# Mutating a minibinder against a Mannheimia viral A-type inclusion protein

Target (possibly one domain of the protein): MLLKQFNETLGQEFHANARNTRLKTDSLIKNSAEREVTKQDMELASQYMNELKGNLDKMVLELNNLKLKHPLALDLREDLNEMYHLMYKMLEIVNNALYLKYQGIELSKERKKEMDNEMASIKQQIQNKMSAVKYSAEELAREANTK

Starting 66-residue minibinder: MSRRRRRDDDDDDDDDALLRRFRRGVDRPTLMLRFDELAFANLFEDDPEERRELVREIRRVMRRLR

In silico complex, binder last:
Amino acid sequence: MLLKQFNETLGQEFHANARNTRLKTDSLIKNSAEREVTKQDMELASQYMNELKGNLDKMVLELNNLKLKHPLALDLREDLNEMYHLMYKMLEIVNNALYLKYQGIELSKERKKEMDNEMASIKQQIQNKMSAVKYSAEELAREANTK
Amino acid sequence: MSRRRRRDDDDDDDDDALLRRFRRGVDRPTLMLRFDELAFANLFEDDPEERRELVREIRRVMRRLR
């Protein structure tokens, strides 16, 4: 049914590419908090961000290729696309913070607050999209059961 | 990494099972958000006690992301 199509698309993309690349990125960032950030760390961070962007682009393409007519399915697709783009933006902020640490740049209280506020805004947008995604998925599942 | 293209399991067509699978996929975004917040805080935290606590939290989140 419609929810099965989404599960197949999302599962394929996450298994093939995104999960492992995100875990590498997260491990790199975690380790750099425990030791000095090196040029190699930044080269790997850039490589992993490019791989994540490519995975996101492929997922968006595959989602957009789904033939969807149901209004809830259309909403689900749009909210998933926006949610994952917002998640990429969150990681970009953290990667930029890693770069600033690599450069030895200290952040003022004001700059830290600005970055915190940006992250909080993106988080709120992602949480809103997650709620909408869950609602649409539940309603699609409920409609399948009533037929 | 193995791909599951075959239908070895009729539970894949069950709407309740599909919804649970979908929800598990959406839960990873929540953990990724938590990681991103903790990572930013840890990169610029000067207080050693706060850094140790942030590292412990990051480790908990990373275990759940696996």

The site was a mostly helical surface, with hydrophobic target residues such as Leu3, Met87, Met90 and Met119 flanked by charged ones such as Arg22, Asp26 and Lys123. The binder's second helix made most of the contacts. All structures and binding outcomes here were computed, not measured. Mutations always refer to the binder, and the baseline is the best design so far.

## Round 1

Variant Arg5→Gln + Leu19→Asn was predicted to be a badly compromised binder, and no reliable pose emerged. Binder Arg5, in a loop, had no lasting contact, whereas Leu19 had rested against target Leu3, Ala137 and Glu138. A short polar amide there is the likelier culprit, though it was not tested alone.

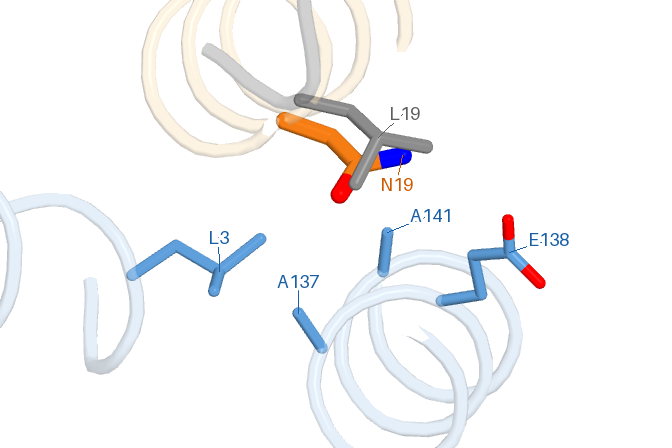
Leu19→Asn near target Leu3, Ala137, Glu138 and Ala141, with the old side chain gray, the new one orange and target residues blue. These views use one predicted model apiece and draw its polar contacts as dashes; the text goes by what most predictions agree on, which may be fewer bonds.

## Round 2

Compared with the baseline, Leu19→Ile + Pro29→Val + Leu43→Asn produced much looser predicted binding, again without a dependable pose. All three positions had made nonpolar contacts, including binder Pro29 with target Met87 and binder Leu43 with target Ala33, Ala97 and Leu98. Asparagine would cover that last patch poorly, but the blame cannot be separated.

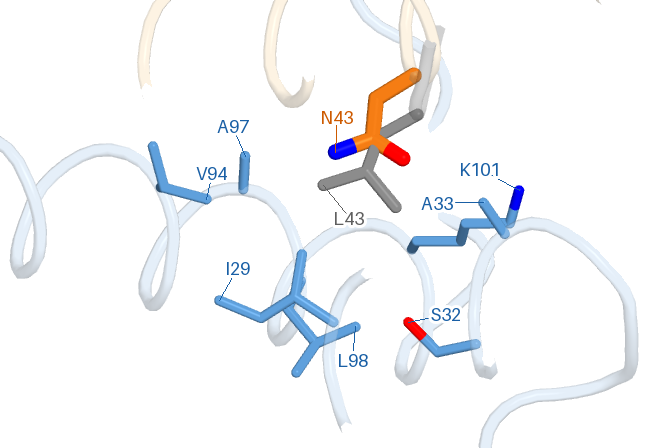
Leu43→Asn, overlaid on the earlier pose, near target Ala33, Ala97, Leu98 and Lys101.

## Round 3

For Asp15→Pro + Leu33→Val, the prediction was a large improvement. Binder Asp15 had only grazed target Ala141, Ala144 and Asn145, while proline settled against them. Its ring suits small nonpolar neighbours and is often comfortable near the start of a helix. Binder Val33 kept leucine's contacts with target Met90 and Ile126 and added Lys123. Both mutations were carried forward.

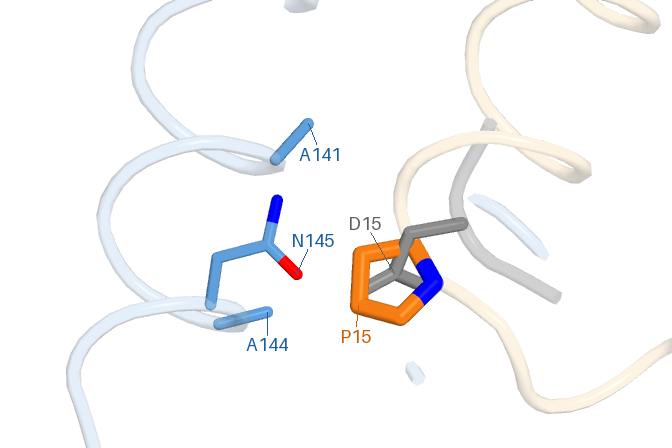
Asp15→Pro beside target Ala141, Ala144 and Asn145.

## Round 4

The Phe40→Leu + Leu43→Tyr + Arg66→Gln variant was expected to bind far less tightly than the baseline. Binder Leu40 retained target Met119 but lost Ala97 and Met115, suggesting it underfilled the space. Binder Tyr43 lost target Ala97 and the backbone hydrogen bond with Lys101. The binder's terminal Gln66 picked up target Arg22, apparently too little compensation.

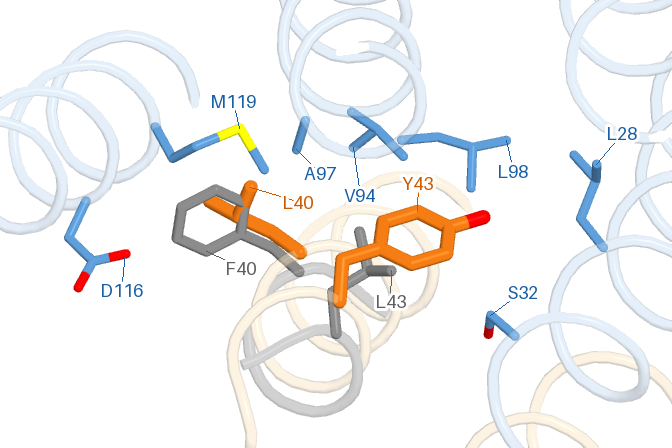
Leu43→Tyr and Phe40→Leu among target Val94, Ala97, Leu98 and Met119.

## Round 5

For Leu18→Gln + Val26→Ile + Phe40→Tyr, predicted binding was higher, and all three entered the baseline. Binder Tyr40 kept the ring's packing, added target Ile93, and hydrogen-bonded to target Asp116 and its backbone. Tyrosine suits a hydrophobic pocket with a polar edge. Binder Gln18 added a hydrogen bond to target Asn7, and the larger binder Ile26 pressed against target Val133 and Lys134, which valine had only brushed.

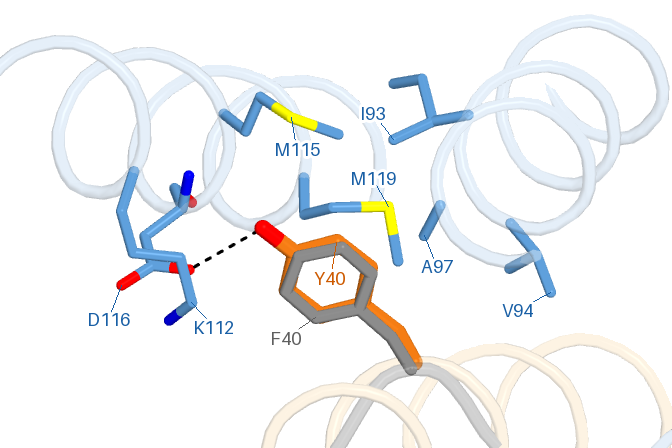
Phe40→Tyr with target Ile93, Ala97, Met115, Asp116 and Met119.

## Round 6

Variant Leu19→Lys + Asp36→Glu behaved as a weaker binder in the model, and its pose shifted. Binder Lys19 gave up target Leu3, Ala137 and Glu138 while gaining a hydrogen bond to Asn145. Binder Glu36 lost aspartate's salt bridge to target Arg22. The charge was unchanged, so side-chain length may matter for that pairing.

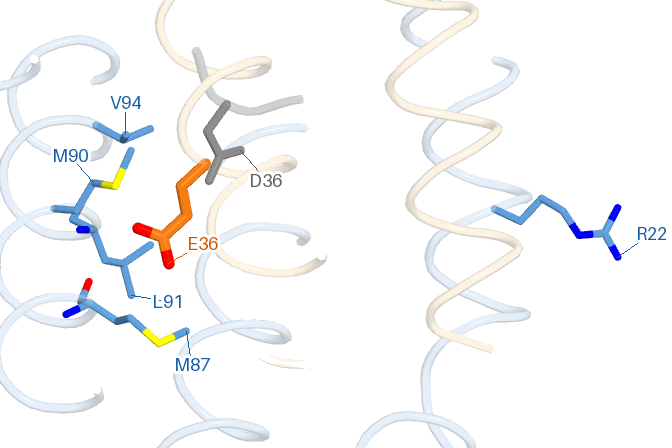
Asp36→Glu near target Arg22, Met90, Leu91 and Val94.

## Round 7

Against the baseline, Asp13→Phe + Leu19→Lys + Ile58→Lys gave roughly equivalent predicted binding and was not kept. Binder Phe13 hardly engaged the target, and Lys19 again lost target Leu3 and Ala137. Binder Lys58, on the third helix, formed a salt bridge with target Asp26. Either that offset a loss, or lysine at 19 was tolerable and Asp36→Glu did more of the previous round's damage.

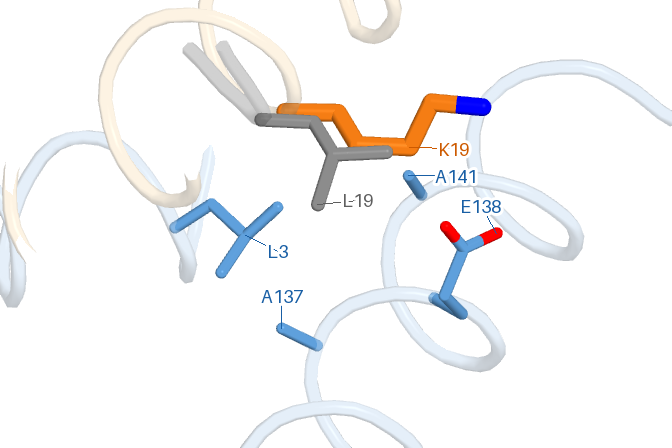
Leu19→Lys near target Leu3, Ala137, Glu138 and Ala141.

## Round 8

Gln18→Pro + Leu19→Met + Val33→Ala was predicted to weaken binding sharply, leaving no credible pose. Proline could distort the helix and would lack binder Gln18's side-chain hydrogen bond to target Asn7. Alanine at binder position 33 would offer less surface to target Met90 and Ile126. Methionine's effect could not be distinguished from these.

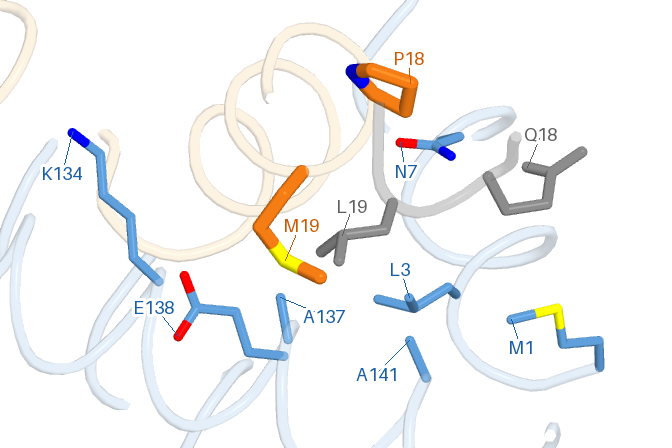
Gln18→Pro and Leu19→Met, overlaid on the earlier pose, near target Leu3, Asn7, Ala137 and Glu138.

## Round 9

The Ile26→Val + Arg28→Tyr + Arg51→Thr variant was expected to bind much less tightly, and could not be placed reliably. The contacts explain little. Valine had worked at binder position 26 before, Arg28 had no stable partner, and Arg51 merely sat near the like-charged target Lys101.

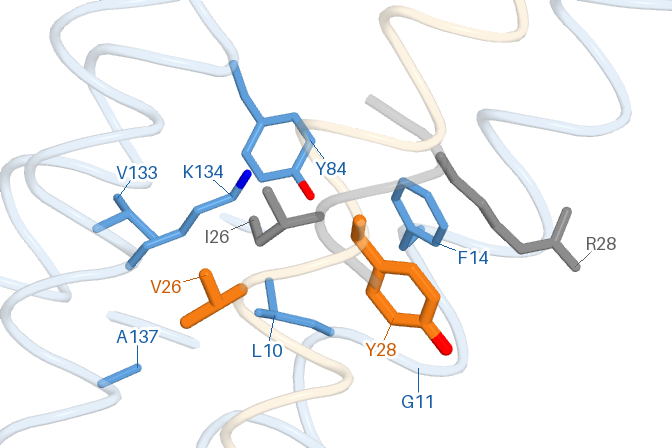
Ile26→Val and Arg28→Tyr, overlaid on the earlier pose, near target Phe14, Val133 and Lys134.

## Round 10

For Phe35→Trp + Asp36→Glu + Arg51→Ala, predicted binding was far lower, with no trustworthy pose. Binder Phe35 had lain against target Asp26 and Ile29, and binder Asp36 had paired with target Arg22. Both Asp36→Glu and removal of binder Arg51 had appeared in earlier setbacks, making them suspects.

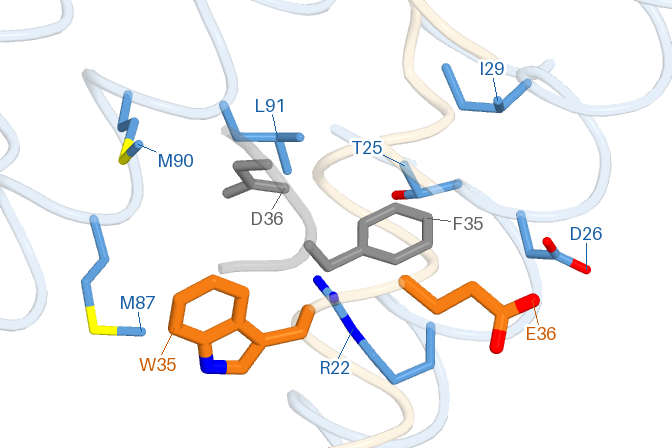
Phe35→Trp and Asp36→Glu, overlaid on the earlier pose, near target Arg22, Asp26, Ile29 and Met90.

## Round 11

Variant Val55→Ala + Arg59→Leu came out as a severely compromised binder in the prediction. Locally it looked harmless: binder Ala55 met target Ala33, and binder Leu59 met target Ile29 while removing a positive charge near Lys30. Contacts elsewhere rearranged, with binder Phe22 losing target Leu80, but nothing clearly accounts for so large a drop.

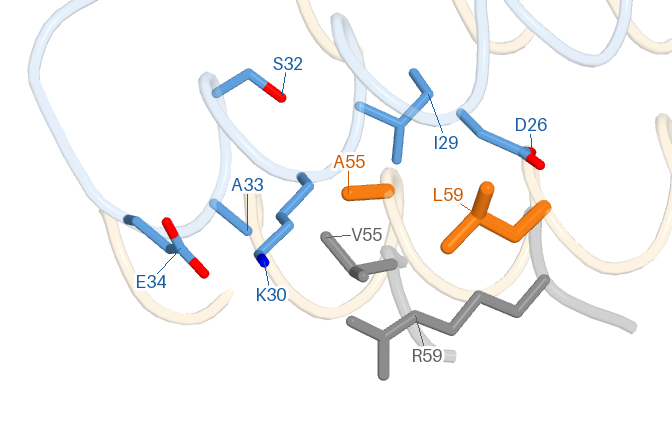
Val55→Ala and Arg59→Leu facing target Ile29, Lys30 and Ala33.

## Round 12

Relative to the baseline, Pro29→His + Asn42→Leu produced tighter predicted binding, and both were carried forward. Binder His29 kept proline's contacts with target Met83, Tyr84 and Met87, reached Phe14, and hydrogen-bonded to Tyr84. A polar ring can provide both packing and a partner for that hydroxyl. Binder Leu42 added nonpolar contact with target Ile29.

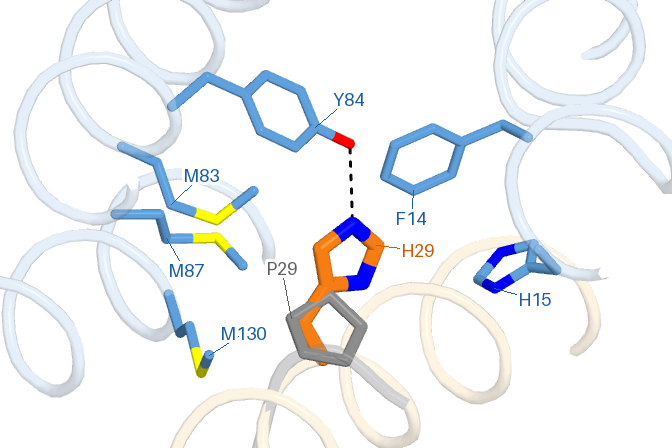
Pro29→His among target Phe14, Met83, Tyr84 and Met87.

## Round 13

Gln18→Leu + Leu42→Asn left predicted binding essentially unchanged, and the baseline stayed. These reversions removed binder Gln18's extra hydrogen bond to target Asn7 and loosened position 42's contact with target Ile29. That suggests the earlier gains owed more to the accompanying mutations, including binder Tyr40 and His29.

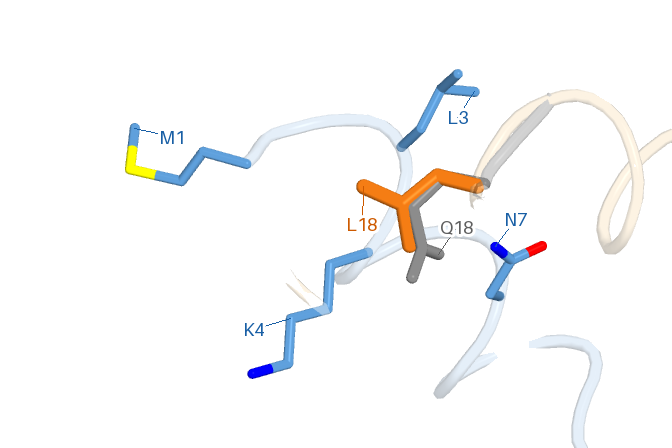
Gln18→Leu beside target Met1, Leu3, Lys4 and Asn7.

## Round 14

The Ile26→Ala + Met32→Phe + Glu37→Ile variant was expected to bind far less tightly. Binder Ala26 scarcely reached target Met130 and Lys134 and lost Val133. Binder Phe32 lost target Arg22 and Met87, perhaps being too rigid to follow methionine's path. Binder Ile37 gained target Met90 but could not keep the salt bridge to Lys123.

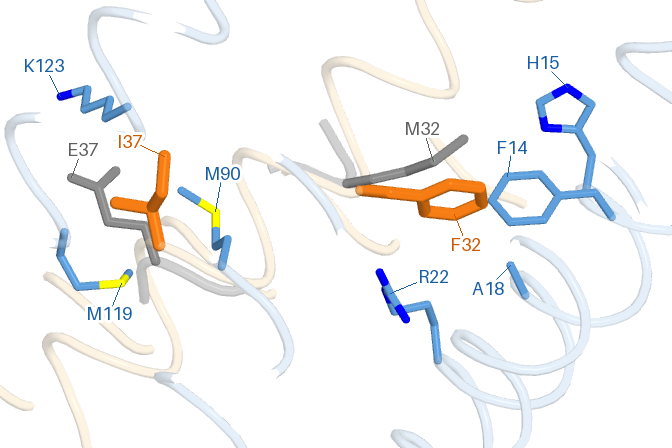
Met32→Phe and Glu37→Ile near target Phe14, Ala18, Arg22, Met90 and Lys123.

## Round 15

For Leu19→Phe + Leu42→Tyr + Leu65→Lys, predicted binding held steady, and none was kept. Binder Phe19 lost target Leu3 and Ala141, and binder Lys65 no longer touched target Arg22. Binder Tyr42 stayed on target Ile29 and added hydrogen bonds to Ser32 and nearby backbone. Gains and losses may have cancelled.

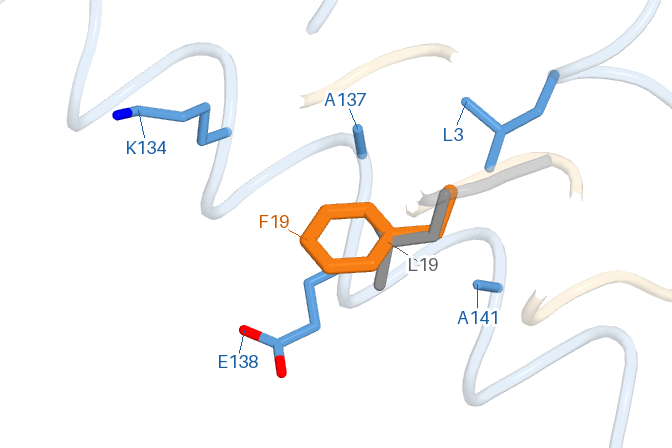
Leu19→Phe near target Leu3, Ala137, Glu138 and Ala141.

## Round 16

Variant Arg21→His + Ile26→Arg was modelled as a much poorer binder, with no convincing pose. Binder Arg21 had leaned on target Asn7, and binder Ile26 on target Met130, Val133 and Lys134. Arginine at 26 would bring a positive charge into a largely nonpolar spot beside a lysine, a plausible but unisolated cause.

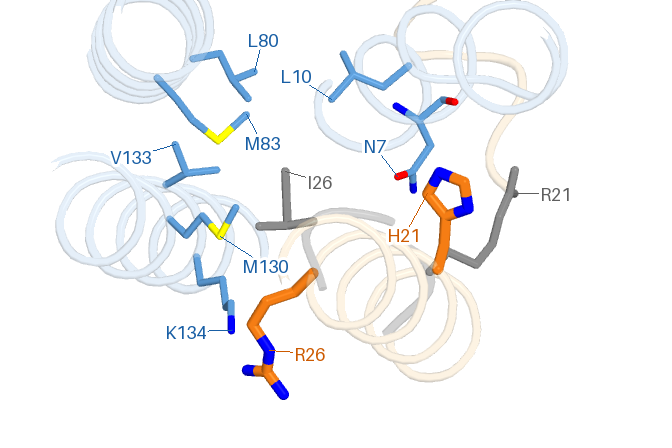
Ile26→Arg and Arg21→His, overlaid on the earlier pose, near target Asn7, Met130, Val133 and Lys134.

## Round 17

Compared with the baseline, His29→Asp + Phe35→Trp gave equivalent predicted binding and was not adopted. Binder Asp29 lost target Phe14 but kept the Tyr84 hydrogen bond and added one to His15, so polar bonding may matter more here than a ring. Binder Trp35 spread onto target Thr25, Asp26 and Met49, which made it a less likely cause of round 10's drop.

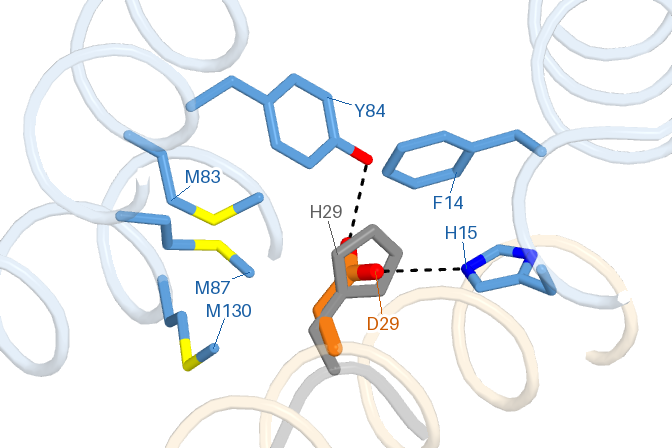
His29→Asp among target Phe14, His15, Met83, Tyr84 and Met87.

## Round 18

The prediction for Arg21→Lys + Phe22→His was greatly weakened binding, without a reliable pose. Binder Phe22 had nestled among target Leu3, Phe6, Leu76, Leu80, Val133 and Ala137, a greasy pocket ill suited to a smaller, polar ring. However, both variants that replaced binder Arg21 lost their pose, so its contact with target Asn7 may also matter.

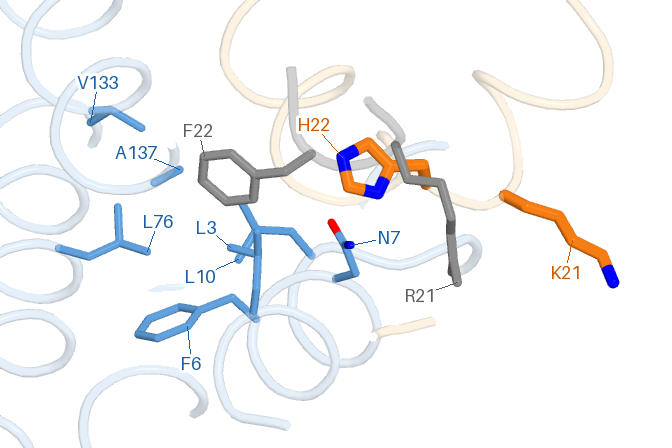
Phe22→His and Arg21→Lys, overlaid on the earlier pose, near target Leu3, Phe6, Asn7, Leu76 and Val133.

## Round 19

The Arg28→Tyr + Met62→Phe variant was expected to bind about as well as the baseline and was not kept. Binder Tyr28 traded an unfavorable approach to target Arg19 for contact with His15. Binder Phe62 kept target Leu23 and Asp26 and added Arg22. With tyrosine tolerated at 28, round 9's drop pointed more toward Arg51→Thr.

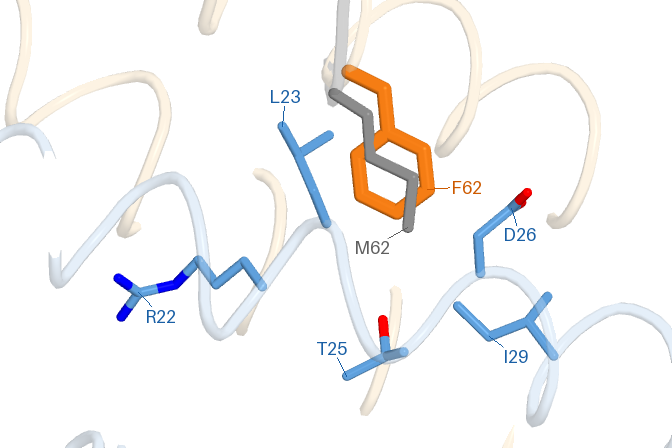
Met62→Phe near target Arg22, Leu23 and Asp26.

## The best design and what the target wants

The round 12 design was best overall, with a confidently modelled interface and far better predicted binding than the start. It carried Asp15→Pro + Leu18→Gln + Val26→Ile + Pro29→His + Leu33→Val + Phe40→Tyr + Asn42→Leu.

Final sequence: MSRRRRRDDDDDDDPDAQLRRFRRGIDRHTLMVRFDELAYALLFEDDPEERRELVREIRRVMRRLR

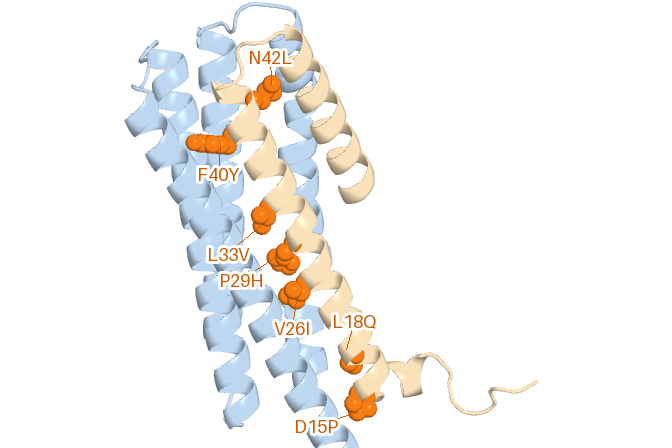
The final complex, with the target pale blue, the binder pale orange and side chains that differ from the start as orange spheres.

The predictions favor a continuous hydrophobic face on the binder's second helix: Pro15 against the target's alanines, Phe22 in the nonpolar pocket, aliphatic side chains at 26, 33 and 43, and a flexible Met32. They also favor polar groups with specific partners: binder Tyr40 with target Asp116, histidine or aspartate at binder position 29 with target Tyr84, binder Asp36 with target Arg22, and binder Glu37 with target Lys123.

Binder positions 18, 19, 28, 35, 42 and 62 accepted some alternatives, though extra contacts alone did not guarantee a predicted gain. Because mutations always came in groups, the warnings are inferences. The predictions argue against shrinking binder residues 26 or 40, putting polar side chains at 22, 26 or 43, and lengthening Asp36. They also favor leaving binder Arg21, Arg51, Val55 and Arg59 alone, even where the contacts do not show why.